The target is alkyl hydroperoxide reductase subunit C, modelled with this sequence: MRSVFIIDPNKKVRLTITYPASTGRNFAEVLRVLDSLQLTDEHKLATPVNWQDGDDCIIVPAVSNEEAKTLFPEGWDEQKPYLRLVKQPKRS

The starting design is a 68-residue minibinder: RFRRLERLLAREGFRARVEPLPPEVRSRGVNIYVTSARGQEAELLVLAASMTDEDQVDVVRMVMRQLQ

Predicted structure:
Amino acid sequence: MRSVFIIDPNKKVRLTITYPASTGRNFAEVLRVLDSLQLTDEHKLATPVNWQDGDDCIIVPAVSNEEAKTLFPEGWDEQKPYLRLVKQPKRS
Amino acid sequence: RFRRLERLLAREGFRARVEPLPPEVRSRGVNIYVTSARGQEAELLVLAASMTDEDQVDVVRMVMRQLQ
Repeated sequence: MRSVFIIDPNKKVRLTITYPASTGRNFAEVLRVLDSLQLTDEHKLATPVNWQDGDDCIIVPAVSNEEAKTLFPEGWDEQKPYLRLVKQPKRS
Repeated sequence: RFRRLERLLAREGFRARVEPLPPEVRSRGVNIYVTSARGQEAELLVLAASMTDEDQVDVVRMVMRQLQ
């Protein structure tokens, strides 16, 4: 088996993918995860299933609707009480 | 360029190759390909703006212990 890790500047493991020894890694997936981590480290967001850089994001549950009005003044699409979607913010 | 880090990793019993991160990664750091004495293999993308060689050896040791 072979494993791929992403290690952040604080020595924290942020991704682990373990492959069969016969299977080469998908580097696009590693980059996709890195894009998500960089985005969600800067914003109180999460990325939904099958997310690609540029897609809508989820406001994390810990952010109340009151705080969300401040953080995301353009509003959000509430599909469910626990699922609030916003356009991806621009990267810094 | 990365000879010191590779030498330190070899002292720990790892076979290691260290390269710059691919340009598609918009971060400073290194890509470490490492094999333990028992043949466990890992690739670490280390996003290490300020991480020392010693810190990176510590990270490799931590990661390879998880694969036991």

The site centres on an exposed strand of the target, where Ser3, Phe5 and Ile7 form backbone hydrogen bonds with the binder's third strand. On one side of this shared sheet, the binder's second helix covers target Phe5, Ile7 and Lys11. On the other, a binder loop meets the target helix bearing Phe27, Val30, Leu31 and Leu34. Target Arg2 and Arg25 put positive charge near one end of the pairing. All structures and outcomes here are computed predictions, untested by experiment.

## Candidate 1: positions 41 and 45

In the binder's third strand, mutating glutamate 41 to tyrosine and leucine 45 to valine improves predicted binding. Tyr41 stays against target Arg2 but loses the backbone bond to Ser3. Val45 preserves the strand pairing and gains contact with target Phe27 and Val30, while binder Asn31 and Tyr33 now hydrogen-bond to target Arg25. The added hydrophobic packing is a plausible cause, though neither mutation is isolated. Both enter the working design.

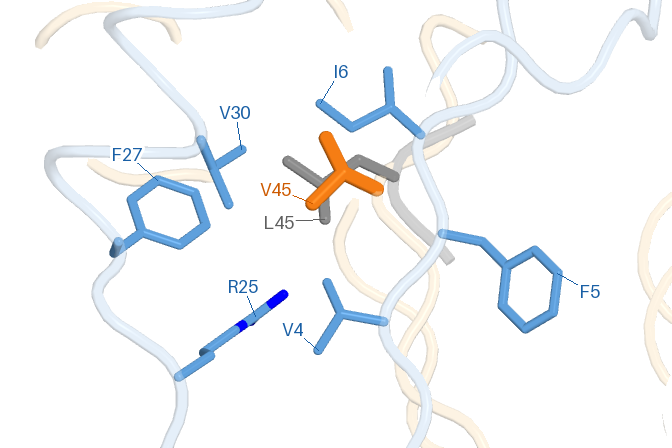
Leucine 45 (gray) to valine (orange), with target residues including Ile6, Phe27 and Val30 in blue. In every panel, a dashed line is a polar contact in that particular model; the text goes by what most predictions agree on, which may be fewer bonds.

## Candidate 2: strands and helix

This candidate changes tyrosine 33 to tryptophan, glutamate 43 to glutamine, aspartate 55 to asparagine and leucine 67 to phenylalanine. It ranks far worse, and the binder cannot be placed reliably. Glu43 forms salt bridges with target Arg2 and Arg25, and Asp55 with target Lys11, which neutral amides cannot do. The bulkier rings near target Arg25 and Phe5 could equally be responsible.

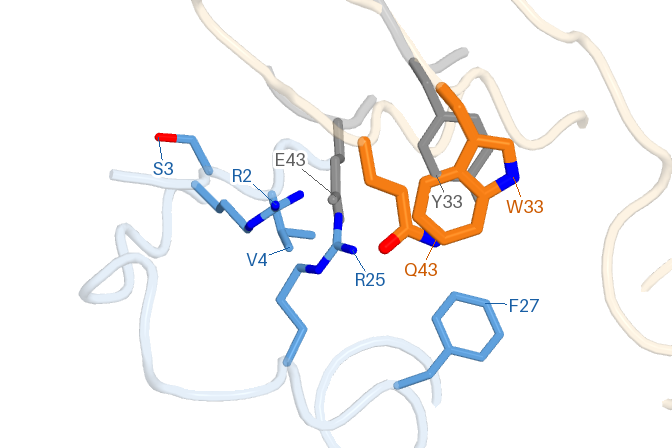
Glutamate 43 to glutamine and tyrosine 33 to tryptophan, near target Arg2, Arg25 and Phe27.

## Candidate 3: position 45

Valine 45 to methionine ranks worse than the working design. Met45 keeps the backbone pairing and touches target Val30, but no longer Phe27. A flexible chain may fit this surface less snugly than valine, which also favors strand geometry.

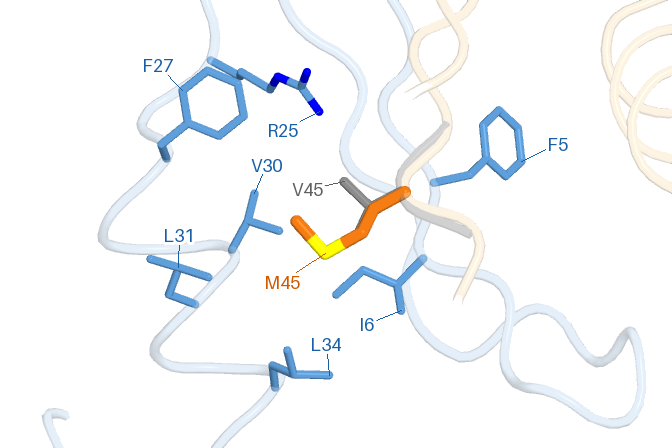
Valine 45 to methionine, with target Ile6, Phe27, Val30 and Leu34.

## Candidate 4: position 21

Predicted binding is reduced by leucine 21 to isoleucine, in the binder's loop. Leu21 only grazes target Phe27, and Ile21 makes no lasting contact. Elsewhere, binder Asn31 loses target Arg25 and binder Leu44 loses target Ile7, so the effect may be indirect.

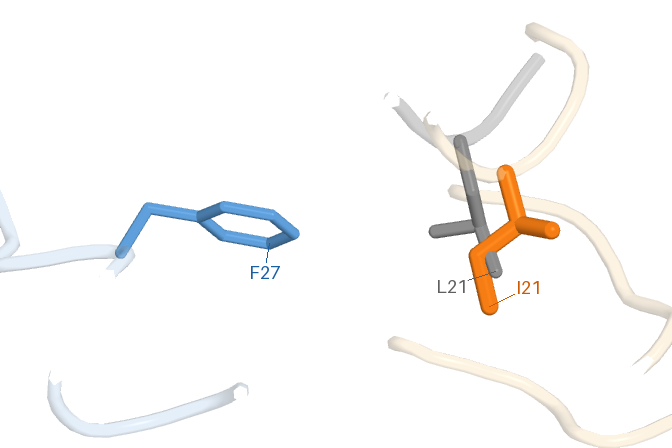
Leucine 21 to isoleucine, beside target Phe27.

## Candidate 5: position 42

With alanine 42 to valine in the pairing strand, the design ranks worse. Either side chain rests against target Phe5, but binder Val45 now loses target Phe27. The branched side chain may need more room than it has, nudging the strand.

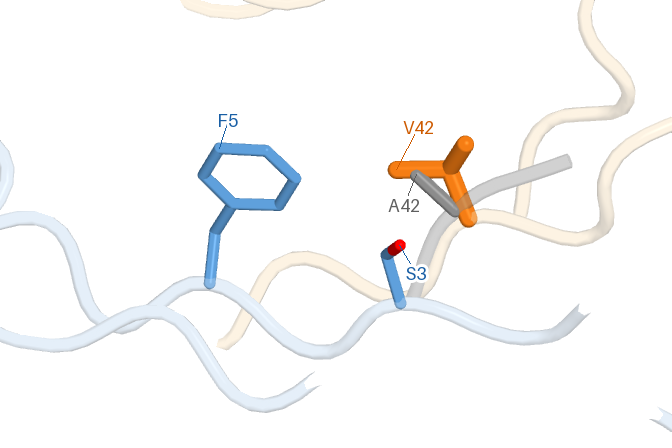
Alanine 42 to valine, next to target Ser3 and Phe5.

## Candidate 6: position 55

Aspartate 55 to tyrosine, in the binder's second helix, reduces predicted binding. Tyr55 hydrogen-bonds to the backbone of target Pro9 and Lys11 but gives up the salt bridge to that lysine. The new bonds apparently cannot make up for the charge pair and some packing lost along the strand.

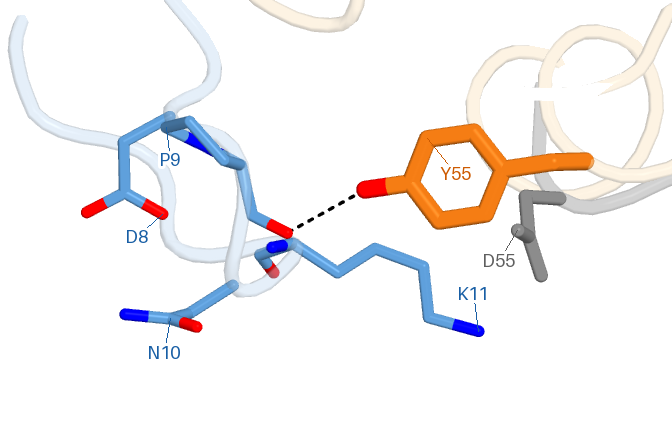
Aspartate 55 to tyrosine, with target Asp8, Pro9, Asn10 and Lys11.

## Candidate 7: strand and loops

Here the mutations are phenylalanine 14 to tyrosine, glutamate 43 to proline, leucine 47 to proline and serine 50 to proline. The candidate ranks far worse and yields no dependable complex. Loop positions 14 and 50 have no stable target contact to lose, but Glu43 and Leu47 pair with the target's backbone. Proline lacks an amide hydrogen and distorts strands, so those two substitutions probably break the shared sheet.

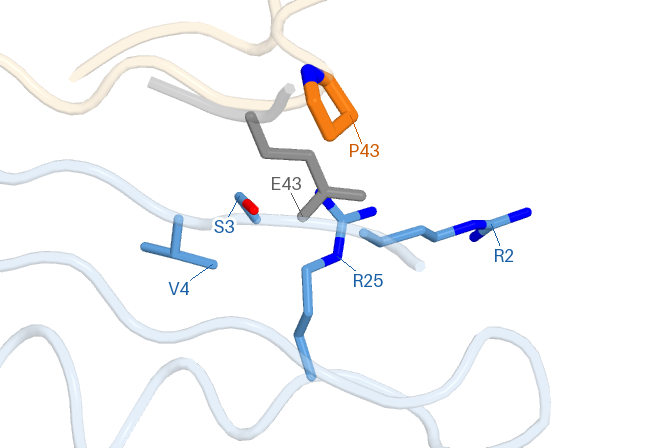
Glutamate 43 to proline, with target Arg2, Ser3, Val4 and Arg25.

## Candidate 8: loop, strand and helix

Serine 27 to arginine, tyrosine 41 to glutamate, glutamine 56 to leucine and valine 63 to alanine together rank better. The restored Glu41 forms a salt bridge with target Arg2 and regains the backbone bond to Ser3. Arg27 reaches target Gln38, whereas serine has no regular partner. Ala63 keeps target Phe5 but lets go of Ile7, and position 56 remains out of contact. The charge pair is an attractive explanation, but the credit cannot be divided. All four mutations join the working design.

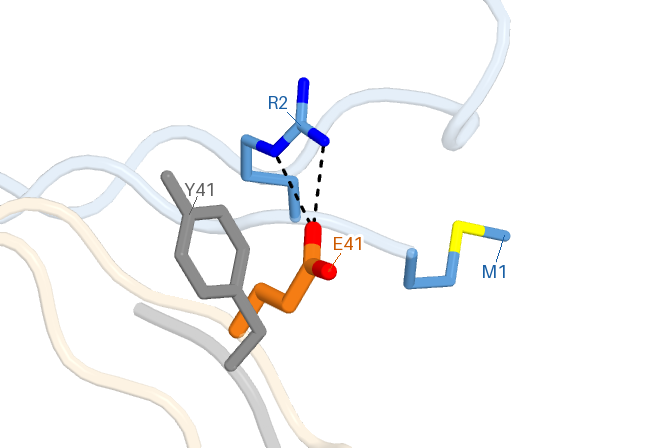
Tyrosine 41 to glutamate, beside target Met1 and Arg2.

## Candidate 9: positions 43 and 45

Combining glutamate 43 to aspartate with valine 45 to isoleucine reduces predicted binding. Asp43 retains the backbone bonds and the salt bridge to target Arg25. Residue 45 trades target Ile6 for Val30, and binder Leu47 loses target Asp8. These modest differences do not clearly explain the result.

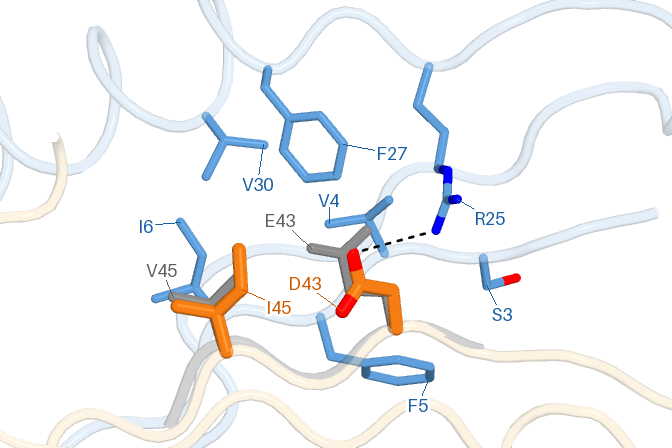
Valine 45 to isoleucine and glutamate 43 to aspartate, with target Ile6, Arg25 and Val30.

## Candidate 10: positions 43 and 45 again

When glutamate 43 to histidine accompanies valine 45 to isoleucine, predicted binding is essentially unchanged, and the working design stays. His43 replaces the salt bridge to target Arg25 with a hydrogen bond, while Ile45 touches both target Ile6 and Val30. Only residue 43 differs from the previous candidate, which suggests that reach or shape matters more there than negative charge.

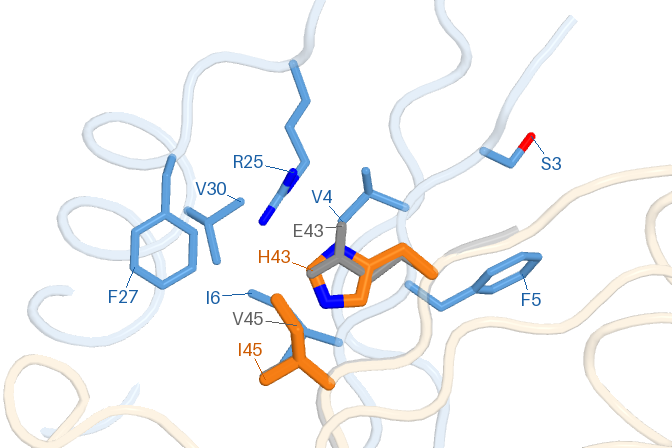
Valine 45 to isoleucine and glutamate 43 to histidine, with target Ile6, Arg25 and Val30.

## Candidate 11: position 55

Aspartate 55 to glutamate ranks about the same and is not carried forward. The longer acid still pairs with target Lys11, although binder Asp58 loses its own salt bridge to that lysine. Either acid seems to serve at position 55.

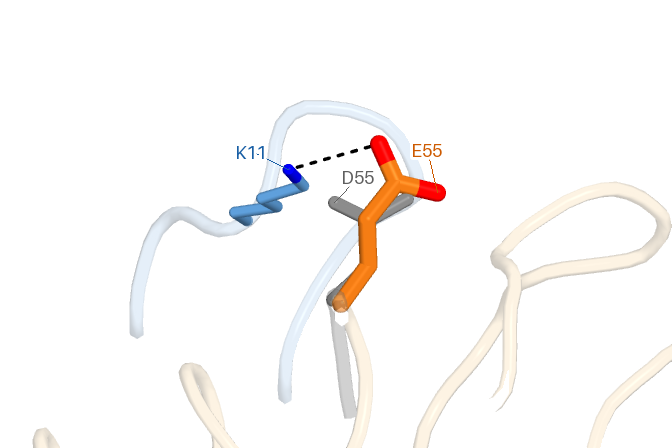
Aspartate 55 to glutamate, beside target Lys11.

## Candidate 12: positions 41 and 58

The design ranks worse with glutamate 41 to alanine and aspartate 58 to threonine. Ala41 holds the backbone bond to target Ser3 but loses both packing and salt bridge with Arg2, and Thr58 no longer engages target Lys11. The missing charge pairs are the likely cost, in unknown proportions.

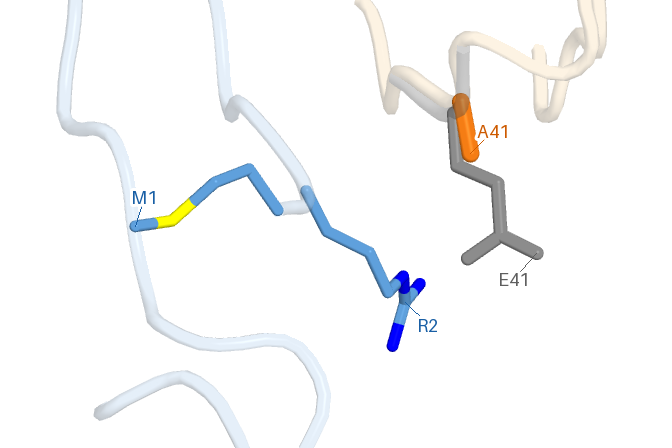
Glutamate 41 to alanine, near target Met1 and Arg2.

## Candidate 13: position 59

Valine 59 to proline sharply reduces predicted binding. Pro59 still touches target Ile7 and Lys11, but its neighbors in the second helix suffer: Asp58 loses target Lys11, and Met62 loses target Val13. Proline interrupts helical hydrogen bonding and probably distorts this stretch.

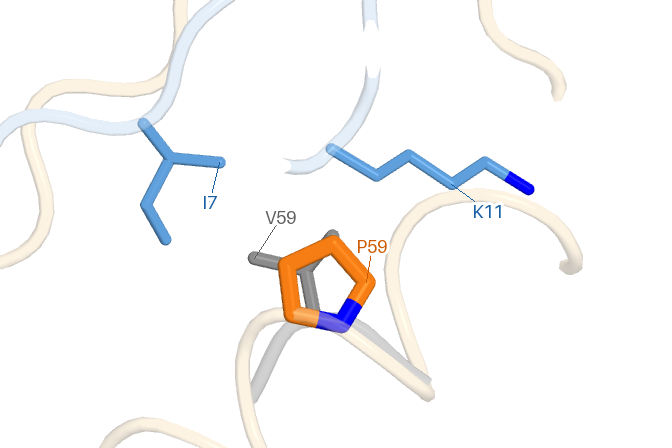
Valine 59 to proline, with target Ile7 and Lys11.

## Candidate 14: position 42

Alanine 42 to methionine ranks far worse. Both residues lie against target Phe5, so the contacts alone give no reason. Taken with the valine result, however, this suggests a tight space that suits a small side chain.

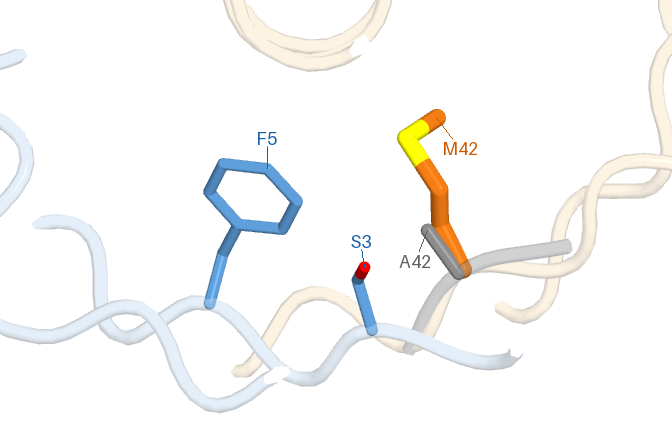
Alanine 42 to methionine, next to target Ser3 and Phe5.

## Candidate 15: loop and helix

This candidate carries valine 25 to isoleucine, arginine 26 to phenylalanine, aspartate 55 to asparagine and alanine 63 to glycine. Predicted binding is greatly reduced, and no trustworthy arrangement emerges. The changes at 26 and 55 remove the charges that pair with target Asp35 and Lys11. Glycine may also loosen the helix over target Phe5, and isoleucine adds bulk by target Leu34. Any of these could contribute.

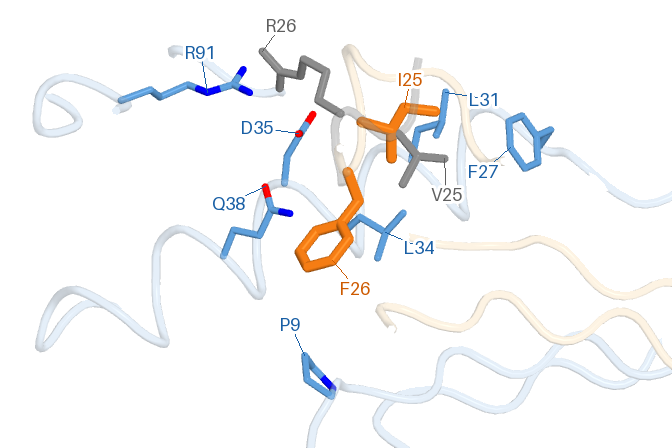
Valine 25 to isoleucine and arginine 26 to phenylalanine, with target Leu31, Leu34, Asp35 and Arg91.

## Candidate 16: positions 24 and 58

Glutamate 24 to tyrosine with aspartate 58 to leucine ranks far worse. Tyr24 keeps target Leu31 and adds Phe27, but binder Pro22 and Val25 lose target Phe27 and Leu34, respectively, as though the ring displaces its own loop. Leu58 also forfeits the salt bridge to target Lys11, so either mutation may be at fault.

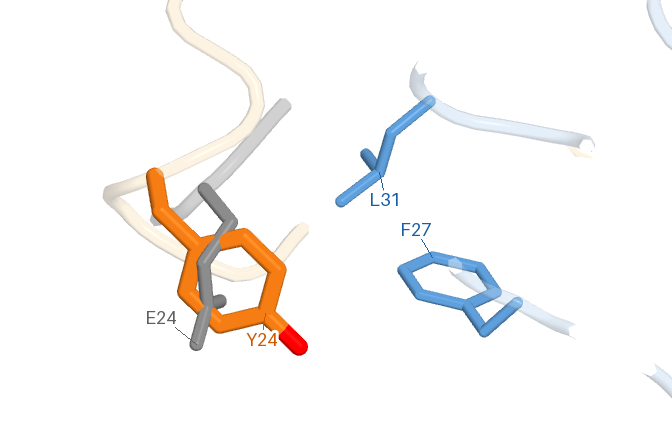
Glutamate 24 to tyrosine, beside target Phe27 and Leu31.

## Candidate 17: loops and strand

Mutating glutamate 24 to methionine, leucine 44 to glutamine, leucine 47 to alanine and methionine 51 to tyrosine greatly reduces predicted binding. The binder shifts: Gln44 now pairs with target Ser3 and Phe5, normally the partners of residue 43, indicating a slipped strand register. Met24 leaves target Leu31 and Ala47 only brushes target Ile7, although Tyr51 gains hydrogen bonds to the backbone of target Asp8 and Lys11. The leucines may help fix the register, Leu44 against target Phe5 and Ile7, and Leu47 against target Pro9 and Leu34.

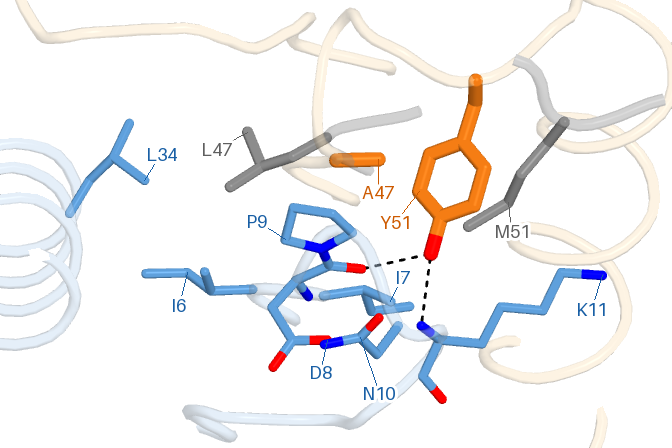
Methionine 51 to tyrosine and leucine 47 to alanine, with target Ile7, Asp8, Pro9 and Lys11.

## Candidate 18: position 45

Valine 45 to phenylalanine improves predicted binding and enters the working design. Where the valine side chain meets only target Ile6, the ring spans Val4, Ile6, Phe27 and Val30, with the backbone pairing intact. Binder Glu24 and Val25 also close onto target Phe27. A rigid aromatic ring appears to fill the hydrophobic space between the target's strand and helix more fully than the aliphatic side chains or methionine.

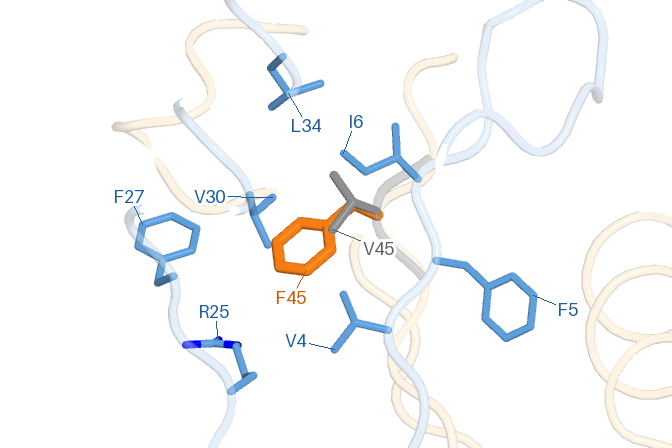
Valine 45 to phenylalanine, among target Val4, Ile6, Phe27 and Val30.

## What the target favors

Candidate 18 is the best design overall, with this sequence: RFRRLERLLAREGFRARVEPLPPEVRRRGVNIYVTSARGQEAELFVLAASMTDEDLVDVVRMAMRQLQ

It ranks far better than the start, and its interface is predicted with confidence. It differs by Arg27, Phe45, Leu56 and Ala63, with position 41 back at glutamate.

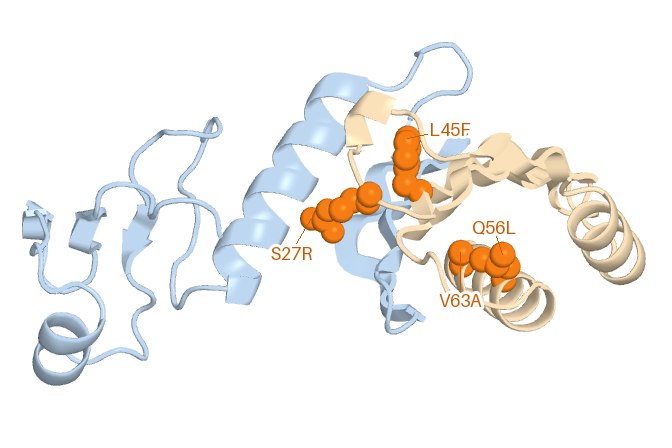
The final complex, with the target pale blue, the binder pale orange and the side chains that differ from the start as orange spheres.

The predictions favor an unbroken binder strand from residue 41 to 47, paired with target Ser3, Phe5 and Ile7. Single mutations give the clearest preferences: a small alanine at 42 against target Phe5, and phenylalanine at 45 reaching toward the target helix. Leucines at 44 and 47 appear to anchor the strand, though they are only tested in combinations. Binder Pro22 and Val25 cover the target helix, while Met51, Val59, Met62, Ala63 and Leu67 extend the nonpolar contact around the sheet.

At the edges, the predictions favor either acid at binder position 55 for target Lys11, and probably acids at 58 and 41 for target Lys11 and Arg2. Position 43 suits a polar side chain facing target Arg25, either glutamate or, alongside Ile45, histidine. They disfavor proline in the pairing strand or second helix, extra bulk at 42, and mutations that gain a local contact at the expense of the surrounding packing or the strand register.